Client: Which surface of the target does this binder cover?

Consultant: A mostly helical patch on an HDOD domain-containing protein from Pseudomonadota. Two helices of the 71-residue minibinder lie against it.

Client: Here is the target sequence: MTTQVSDHLYTLHRTPFALAPVIQSFYQHWEPVEKDILLSYLILPIVTYKPMHAFLNRARRDSSIRTMASDAERLIGLAMRVEEFKPITNAAMLILTAENSLEITPELSVRSLQKPQSINSDKSLLKYSQKLAMVLSGENVVSIYRMLGLKSL

And the starting binder: PTKKEIYEEWLRKIEEVLRGVAKALIAVHRYLEANPGADEEVEELHHKLLEAMQELMEIVEIVQRLIEAES

Backbone model:
């Protein structure tokens, strides 16, 4: 019991470090576009959502956001999860930029500067994040938010 | 200087502090990864630095709202 409480507190306070490579993996495989820093808020809510995993596992280069969004079950609660993940995403992005793992351009486009450090990261989440970058490829940020039923920032 | 210019200078200073805390947090985190079972005081330090970073991020949000109100 005491050990379990300590483990949960340890996990909660280290979640940004565990999840930061997942965000970096997205940008590692993403073609940069203007203002794509806003896509950072979509990564964790999507890739951690179990109903999305079957689609992401099977996604290929011809898979699209339209196909992903065509099943309403994949989008249930997404807006709420985006809000819930914002503090974690913000902390992870700060960590990544402060350690020079990501660069943010004046156009608010994000570039990965090195390979994600994956030793303590869930390998499935890293792969889902890579697949998500492929699925969203070729769309601008406003279109992605719109197709997912999210309000623009 | 205008109010907006004053708030923007505060933001620059606060962001510099935030970045420094983040770098300290990263250094402590890497130490803990390399030294499993480290001193409990180092674990508490990690916890406190993360809390400080989160508080500073909220302070940045407040200053950003002040700047927006002066637009």
């Amino acid at each position: 019991m005491t050990t379990q409480v300590s483990d949960h507190l340890y996990t909660l306070h280290r979640t940004p470090f565990a999840l930061a490579p997942v965000i970096q993996s997205f940008y590692q495989h993403w073609e940069p576009v203007e203002k794509d820093i806003l896509l950072s808020y979509l990564i964790l809510p999507i890739v951690t959502y179990k109903p999305m995993h079957a689609f992401l596992n099977r996604a290929r280069r011809d898979s699209s956001i339209r196909t992903m969004a065509s099943d309403a079950e994949r989008l249930i609660g997404l807006a709420m999860r985006v809000e819930e993940f914002k503090p974690i995403t913000n902390a992870a992005m700060l960590i990544l930029t402060a350690e020079n793992s990501l660069e943010i351009t004046p156009e608010l486009s994000v570039r990965s500067l090195q390979k994600p450090q994956s030793i303590n990261s869930d390998k499935s989440l890293l792969k889902y994040s890579q697949k998500l970058a492929m699925v969203l490829s070729g769309e601008n940020v406003v279109s992605i938010y719109r197709m997912l039923g999210l309000k623009s920032l | 200087p205008t109010k907006k210019e004053i708030y923007e200078e505060w933001l620059r200073k606060i962001e510099e502090v935030l970045r420094g805390v983040a770098k300290a947090l990263i250094a402590v985190h890497r130490y803990l990864e390399a030294n499993p079972g480290a001193d409990e005081e180092v674990e508490e330090l990690h916890h406190k630095l993360l809390e400080a970073m989160q508080e500073l991020m909220e302070i940045v949000e407040i200053v950003q709202r002040l700047i927006e109100a002066e637009s």

How do they fit together?

Consultant: All structures and outcomes here are computed, not measured in experiments. The binder's first helix meets target F17, L94, I95, A98 and E99. Its second meets target Y10, H13, R14, N90, A91 and L94. Each variant is compared with the parent, meaning the best design so far.

Client: What about L to Y at position 50?

Consultant: Binder L50, on the second helix, rests against target H13. The variant comes out ahead in the prediction and becomes the parent. Tyrosine keeps that contact and also reaches target P16, probably because its longer, flat side chain covers more surface.

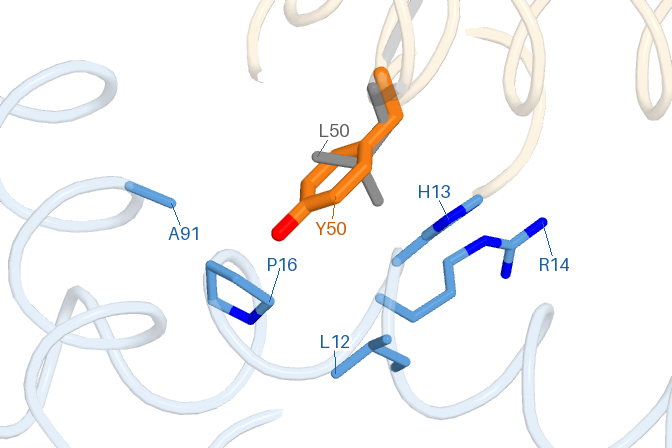
L to Y at position 50, with the old side chain gray, the new one orange, and target residues including H13 and P16 blue. Dashes in these pictures mark polar contacts in a single prediction; a bond that most other predictions lack is treated as absent in the text.

Client: And A to E at position 22?

Consultant: A22, on the binder's first helix, sits against target L94. The mutation is strongly disfavored by the calculation, and no reliable bound arrangement emerges. A larger, charged group presumably fits poorly against this nonpolar patch.

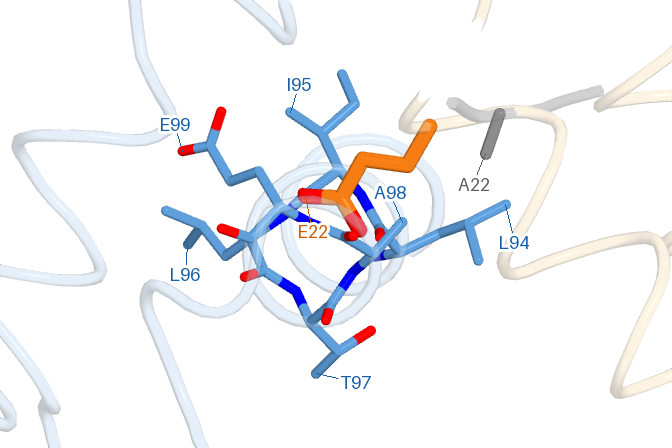
A to E at position 22, near target L94, I95 and A98.

Client: What does H to F at position 46 do?

Consultant: In the parent, H46 on the second helix touches target H13. The modelled interaction gets stronger, so this mutation is carried forward. Phenylalanine contacts target H13, R14 and F17, although binder E43 loses its salt bridge to R14. A larger, nonpolar ring seems to fill this space better.

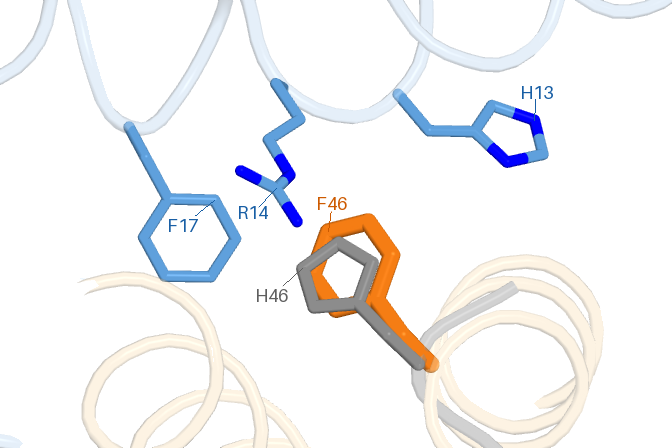
H to F at position 46, with target H13, R14 and F17.

Client: And F to Y at position 46?

Consultant: Binder F46 lies against target H13, R14 and F17. The variant is less likely to bind, by the model. Tyrosine keeps those neighbors and adds a hydrogen bond to the backbone of H13, but that bond may not repay the cost of taking a hydroxyl out of water.

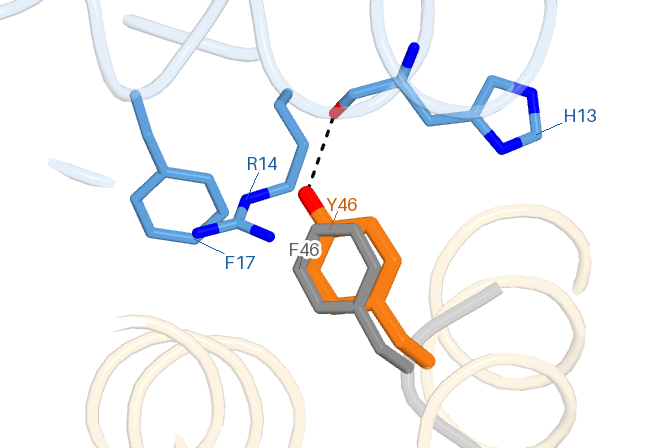
F to Y at position 46, with target H13, R14 and F17.

Client: How does M to K at position 57 fare?

Consultant: M57, on the second helix, touches target N90 and L94. Lysine is predicted to destabilize the complex greatly, leaving the binder's placement uncertain. The two side chains are similar in length, which suggests that the trouble is a charge beside the target's leucine.

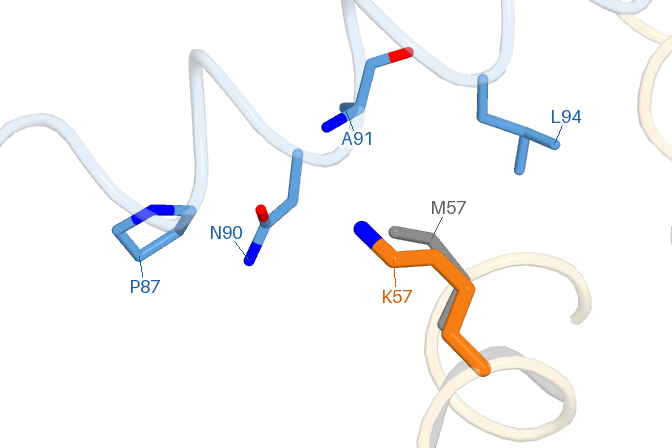
M to K at position 57, near target N90, A91 and L94.

Client: What about I to H at position 26?

Consultant: I26, on the first helix, nestles among target F17, I95 and A98. This variant falls far behind in the prediction. With no dependable bound structure, I can only infer that a polar ring suits this hydrophobic cluster badly.

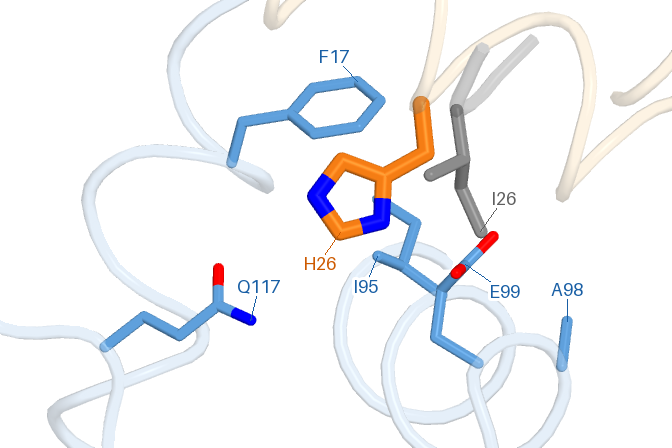
I to H at position 26, near target F17, I95 and A98.

Client: And K to L at position 23?

Consultant: K23, on the first helix, only grazes target A98. The modelled interaction is essentially unchanged, so lysine stays. Leucine settles against A98, and binder R19 gains a hydrogen bond to that residue's backbone, but extra contact here apparently adds little.

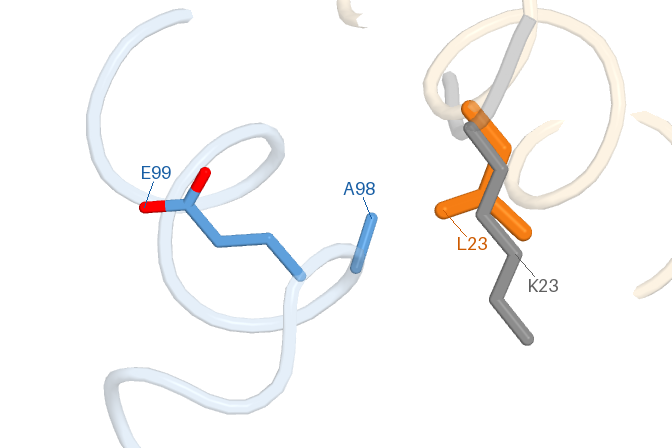
K to L at position 23, beside target A98 and E99.

Client: What happens with H to D at position 47?

Consultant: H47, on the second helix, touches target Y10 and H13 and forms a hydrogen bond with the latter. The calculation has no real preference, and the parent stands. Aspartate keeps only the hydrogen bond, suggesting that the ring's packing is dispensable. Binder R19 also loses a hydrogen bond to the backbone of target T97.

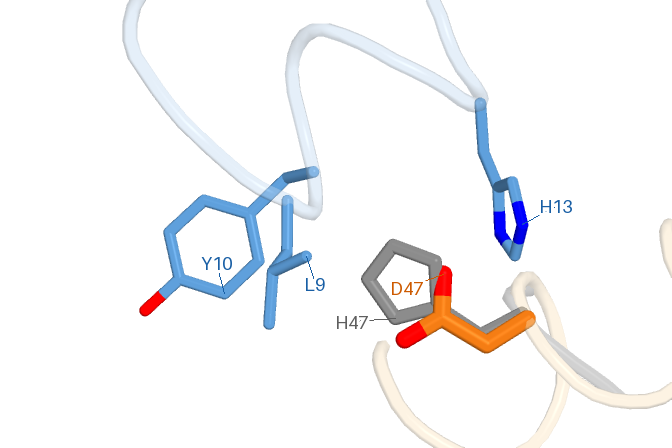
H to D at position 47, with target L9, Y10 and H13.

Client: And H to R at position 47?

Consultant: This replaces the same histidine against target Y10 and H13. By the model, the variant is much less likely to bind. Arginine touches target L9 instead, while binder H29 gains a hydrogen bond to target R14. The long, positive side chain may be unable to make the bond to H13 that histidine and aspartate share.

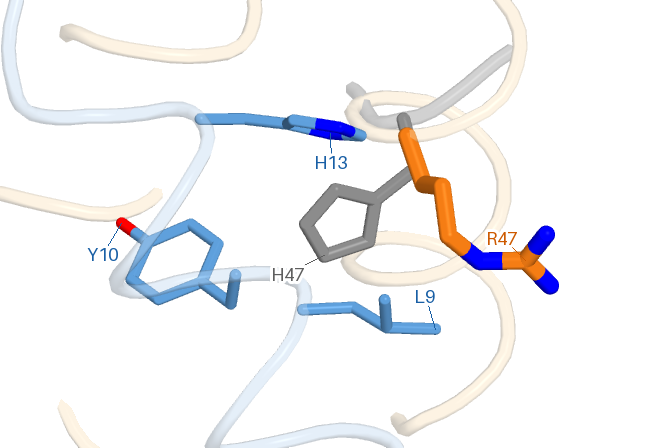
H to R at position 47, with target L9, Y10 and H13.

Client: What about L to W at position 25?

Consultant: L25, on the first helix, leans on target F17. The modelled interaction gets much weaker. Tryptophan reaches target P16, F17, A91 and I95, and binder Q54 picks up target P87, but binder Y50 loses P16. The bulky ring probably disturbs the surrounding fit, so touching more residues need not help.

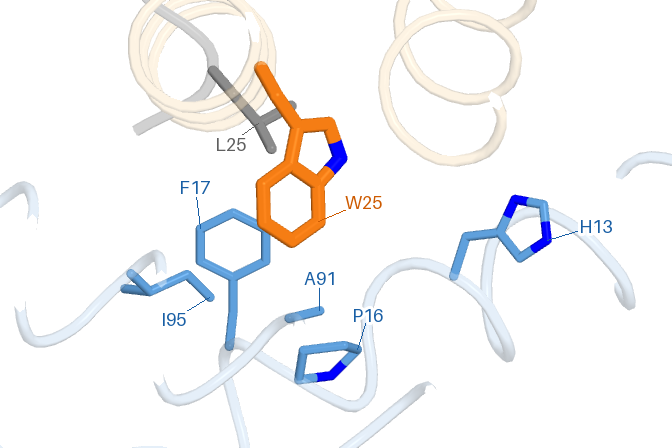
L to W at position 25, among target P16, F17, A91 and I95.

Client: How about K to Y at position 23?

Consultant: The parent's lysine just brushes target A98. Tyrosine is disfavored by the calculation. It rests on A98, while binder R19 loses its bond to target T97. A rigid ring may be harder to accommodate here than lysine or leucine.

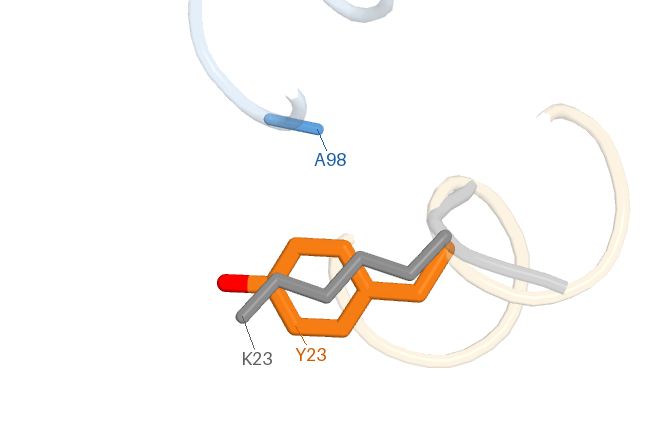
K to Y at position 23, beside target A98.

Client: And K to F at position 23?

Consultant: Again the lysine being replaced has only a glancing contact with target A98. The variant comes out behind in the prediction. Phenylalanine finds no lasting contact, and the same R19 bond disappears. That bond is also lost, harmlessly, with aspartate at position 47, so the contacts don't fully explain this result.

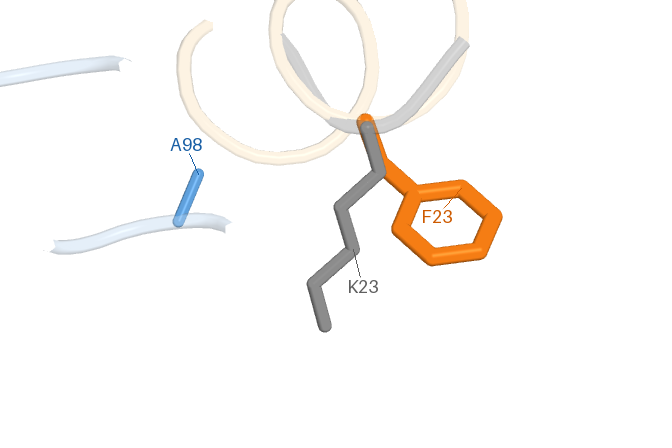
K to F at position 23, beside target A98.

Client: What about A to F at position 22 together with H to Q at position 47?

Consultant: Binder A22 meets target L94, and binder H47 meets target Y10 and H13. The pair is predicted to destabilize the complex severely, and no trustworthy placement results. Crowding at position 22 is plausible, but neither mutation is examined alone.

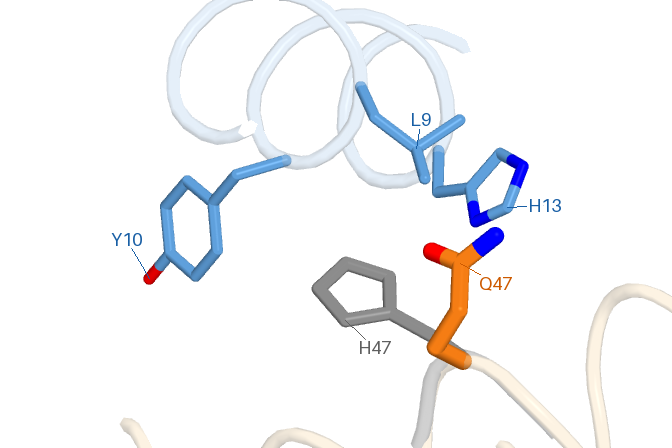
H to Q at position 47, with target L9, Y10 and H13.

Client: And D to P at position 39 with Q to E at position 54?

Consultant: D39, in a binder loop, has no persistent target contact, while Q54 on the second helix skims target H13. The calculation favors this variant, which becomes the parent. Neither new residue holds on to the target, and binder M57 loses target N90, so contacts don't explain the gain. Proline might stiffen the loop, but the credit cannot be divided.

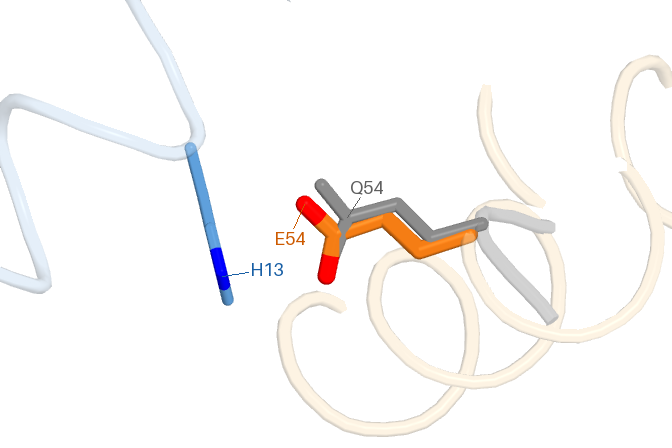
Q to E at position 54, near target H13.

Client: What does I to Y at position 26 do?

Consultant: The isoleucine contacts target F17, I95 and A98. The modelled interaction weakens sharply. Tyrosine keeps F17 but trades the others for target E99, which loses its salt bridge to binder R30. Binder K23 and M57 gain contacts with target A98 and N90, respectively. As with histidine, a flat ring with a polar group seems a poor substitute for a branched hydrocarbon.

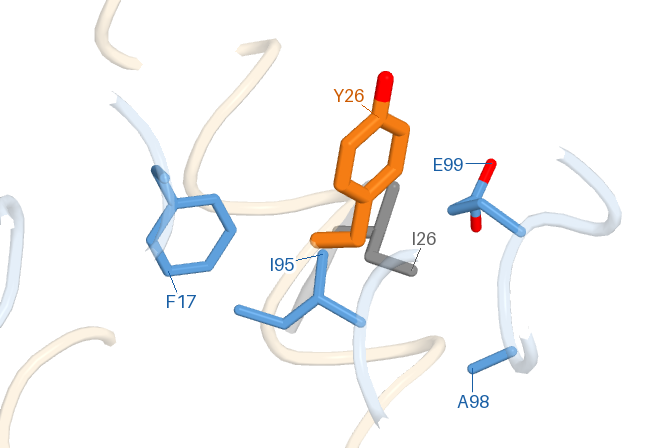
I to Y at position 26, with target F17, I95, A98 and E99.

Client: How about A to G at position 22 with E to R at position 54?

Consultant: Binder A22 rests on target L94, while E54 has no regular partner on the target. The variant is less likely to bind, by the model. Glycine only skims target L94 and A98, and arginine makes no lasting contact, though binder M53 gains target A91 and M57 regains N90. Glycine may cost packing and helix stability, but the charge reversal could also matter.

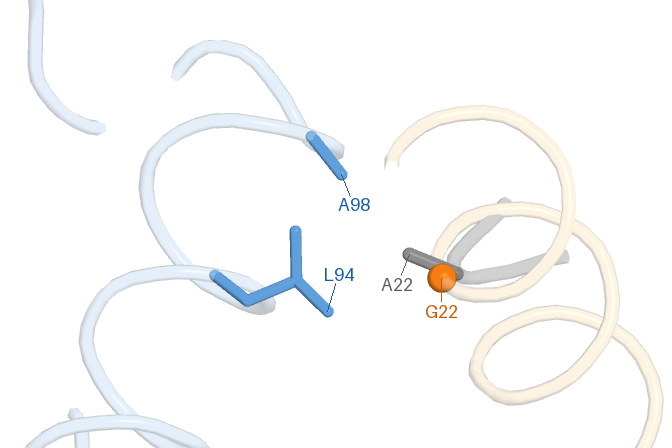
A to G at position 22, near target L94 and A98.

Client: And E to W at position 43?

Consultant: In this parent, E43 on the second helix touches target Y10 and again forms a salt bridge with target R14. Tryptophan comes out behind in the prediction. It keeps Y10 but cannot pair with R14, a loss that probably outweighs a new hydrogen bond from binder E33 to target N120 and the return of M57 to target N90.

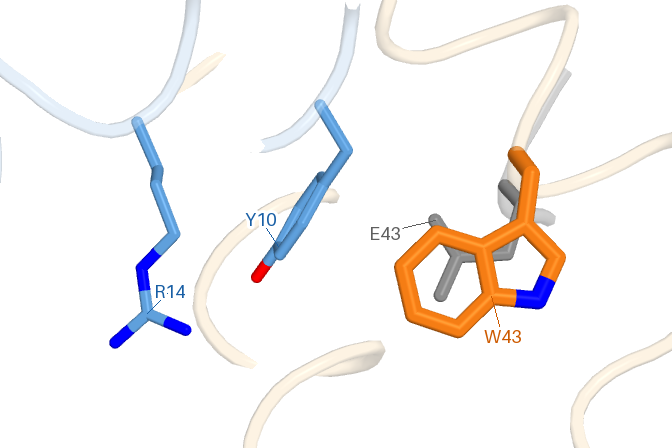
E to W at position 43, with target Y10 and R14.

Client: Which design is best overall?

Consultant: The one carrying P39, F46, Y50 and E54. It comes out far ahead of the start in the prediction, with a confidently modelled interface.

Its sequence is: PTKKEIYEEWLRKIEEVLRGVAKALIAVHRYLEANPGAPEEVEELFHKLYEAMEELMEIVEIVQRLIEAES

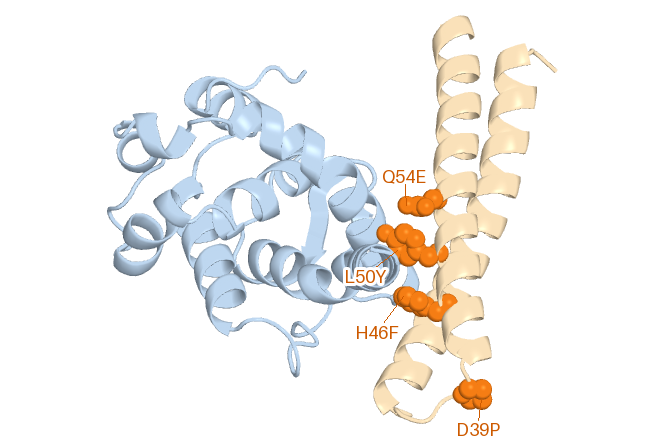
The whole final complex, with the target pale blue, the binder pale orange, and side chains that differ from the start as orange spheres.

Client: So what does this target want from a binder?

Consultant: The predictions favor a closely fitted nonpolar core. Binder L18, A22, M53 and M57 cover target L94. Binder L25, I26 and H29 gather around target F17, with I26 also reaching I95 and A98. Beside target H13, the model prefers aromatic rings: phenylalanine at position 46 and tyrosine at 50.

Around that core, the favored design pairs binder R30 with target E99 and binder E43 with target R14. Position 47 accepts a compact hydrogen-bonding residue, histidine or aspartate. Binder P39 and E54 are favored together, without steady contacts of their own.

The predictions argue against glutamate at position 22, lysine at 57, arginine at 47, tyrosine at 46, tryptophan at 25 or 43, and aromatic rings at 23 or 26.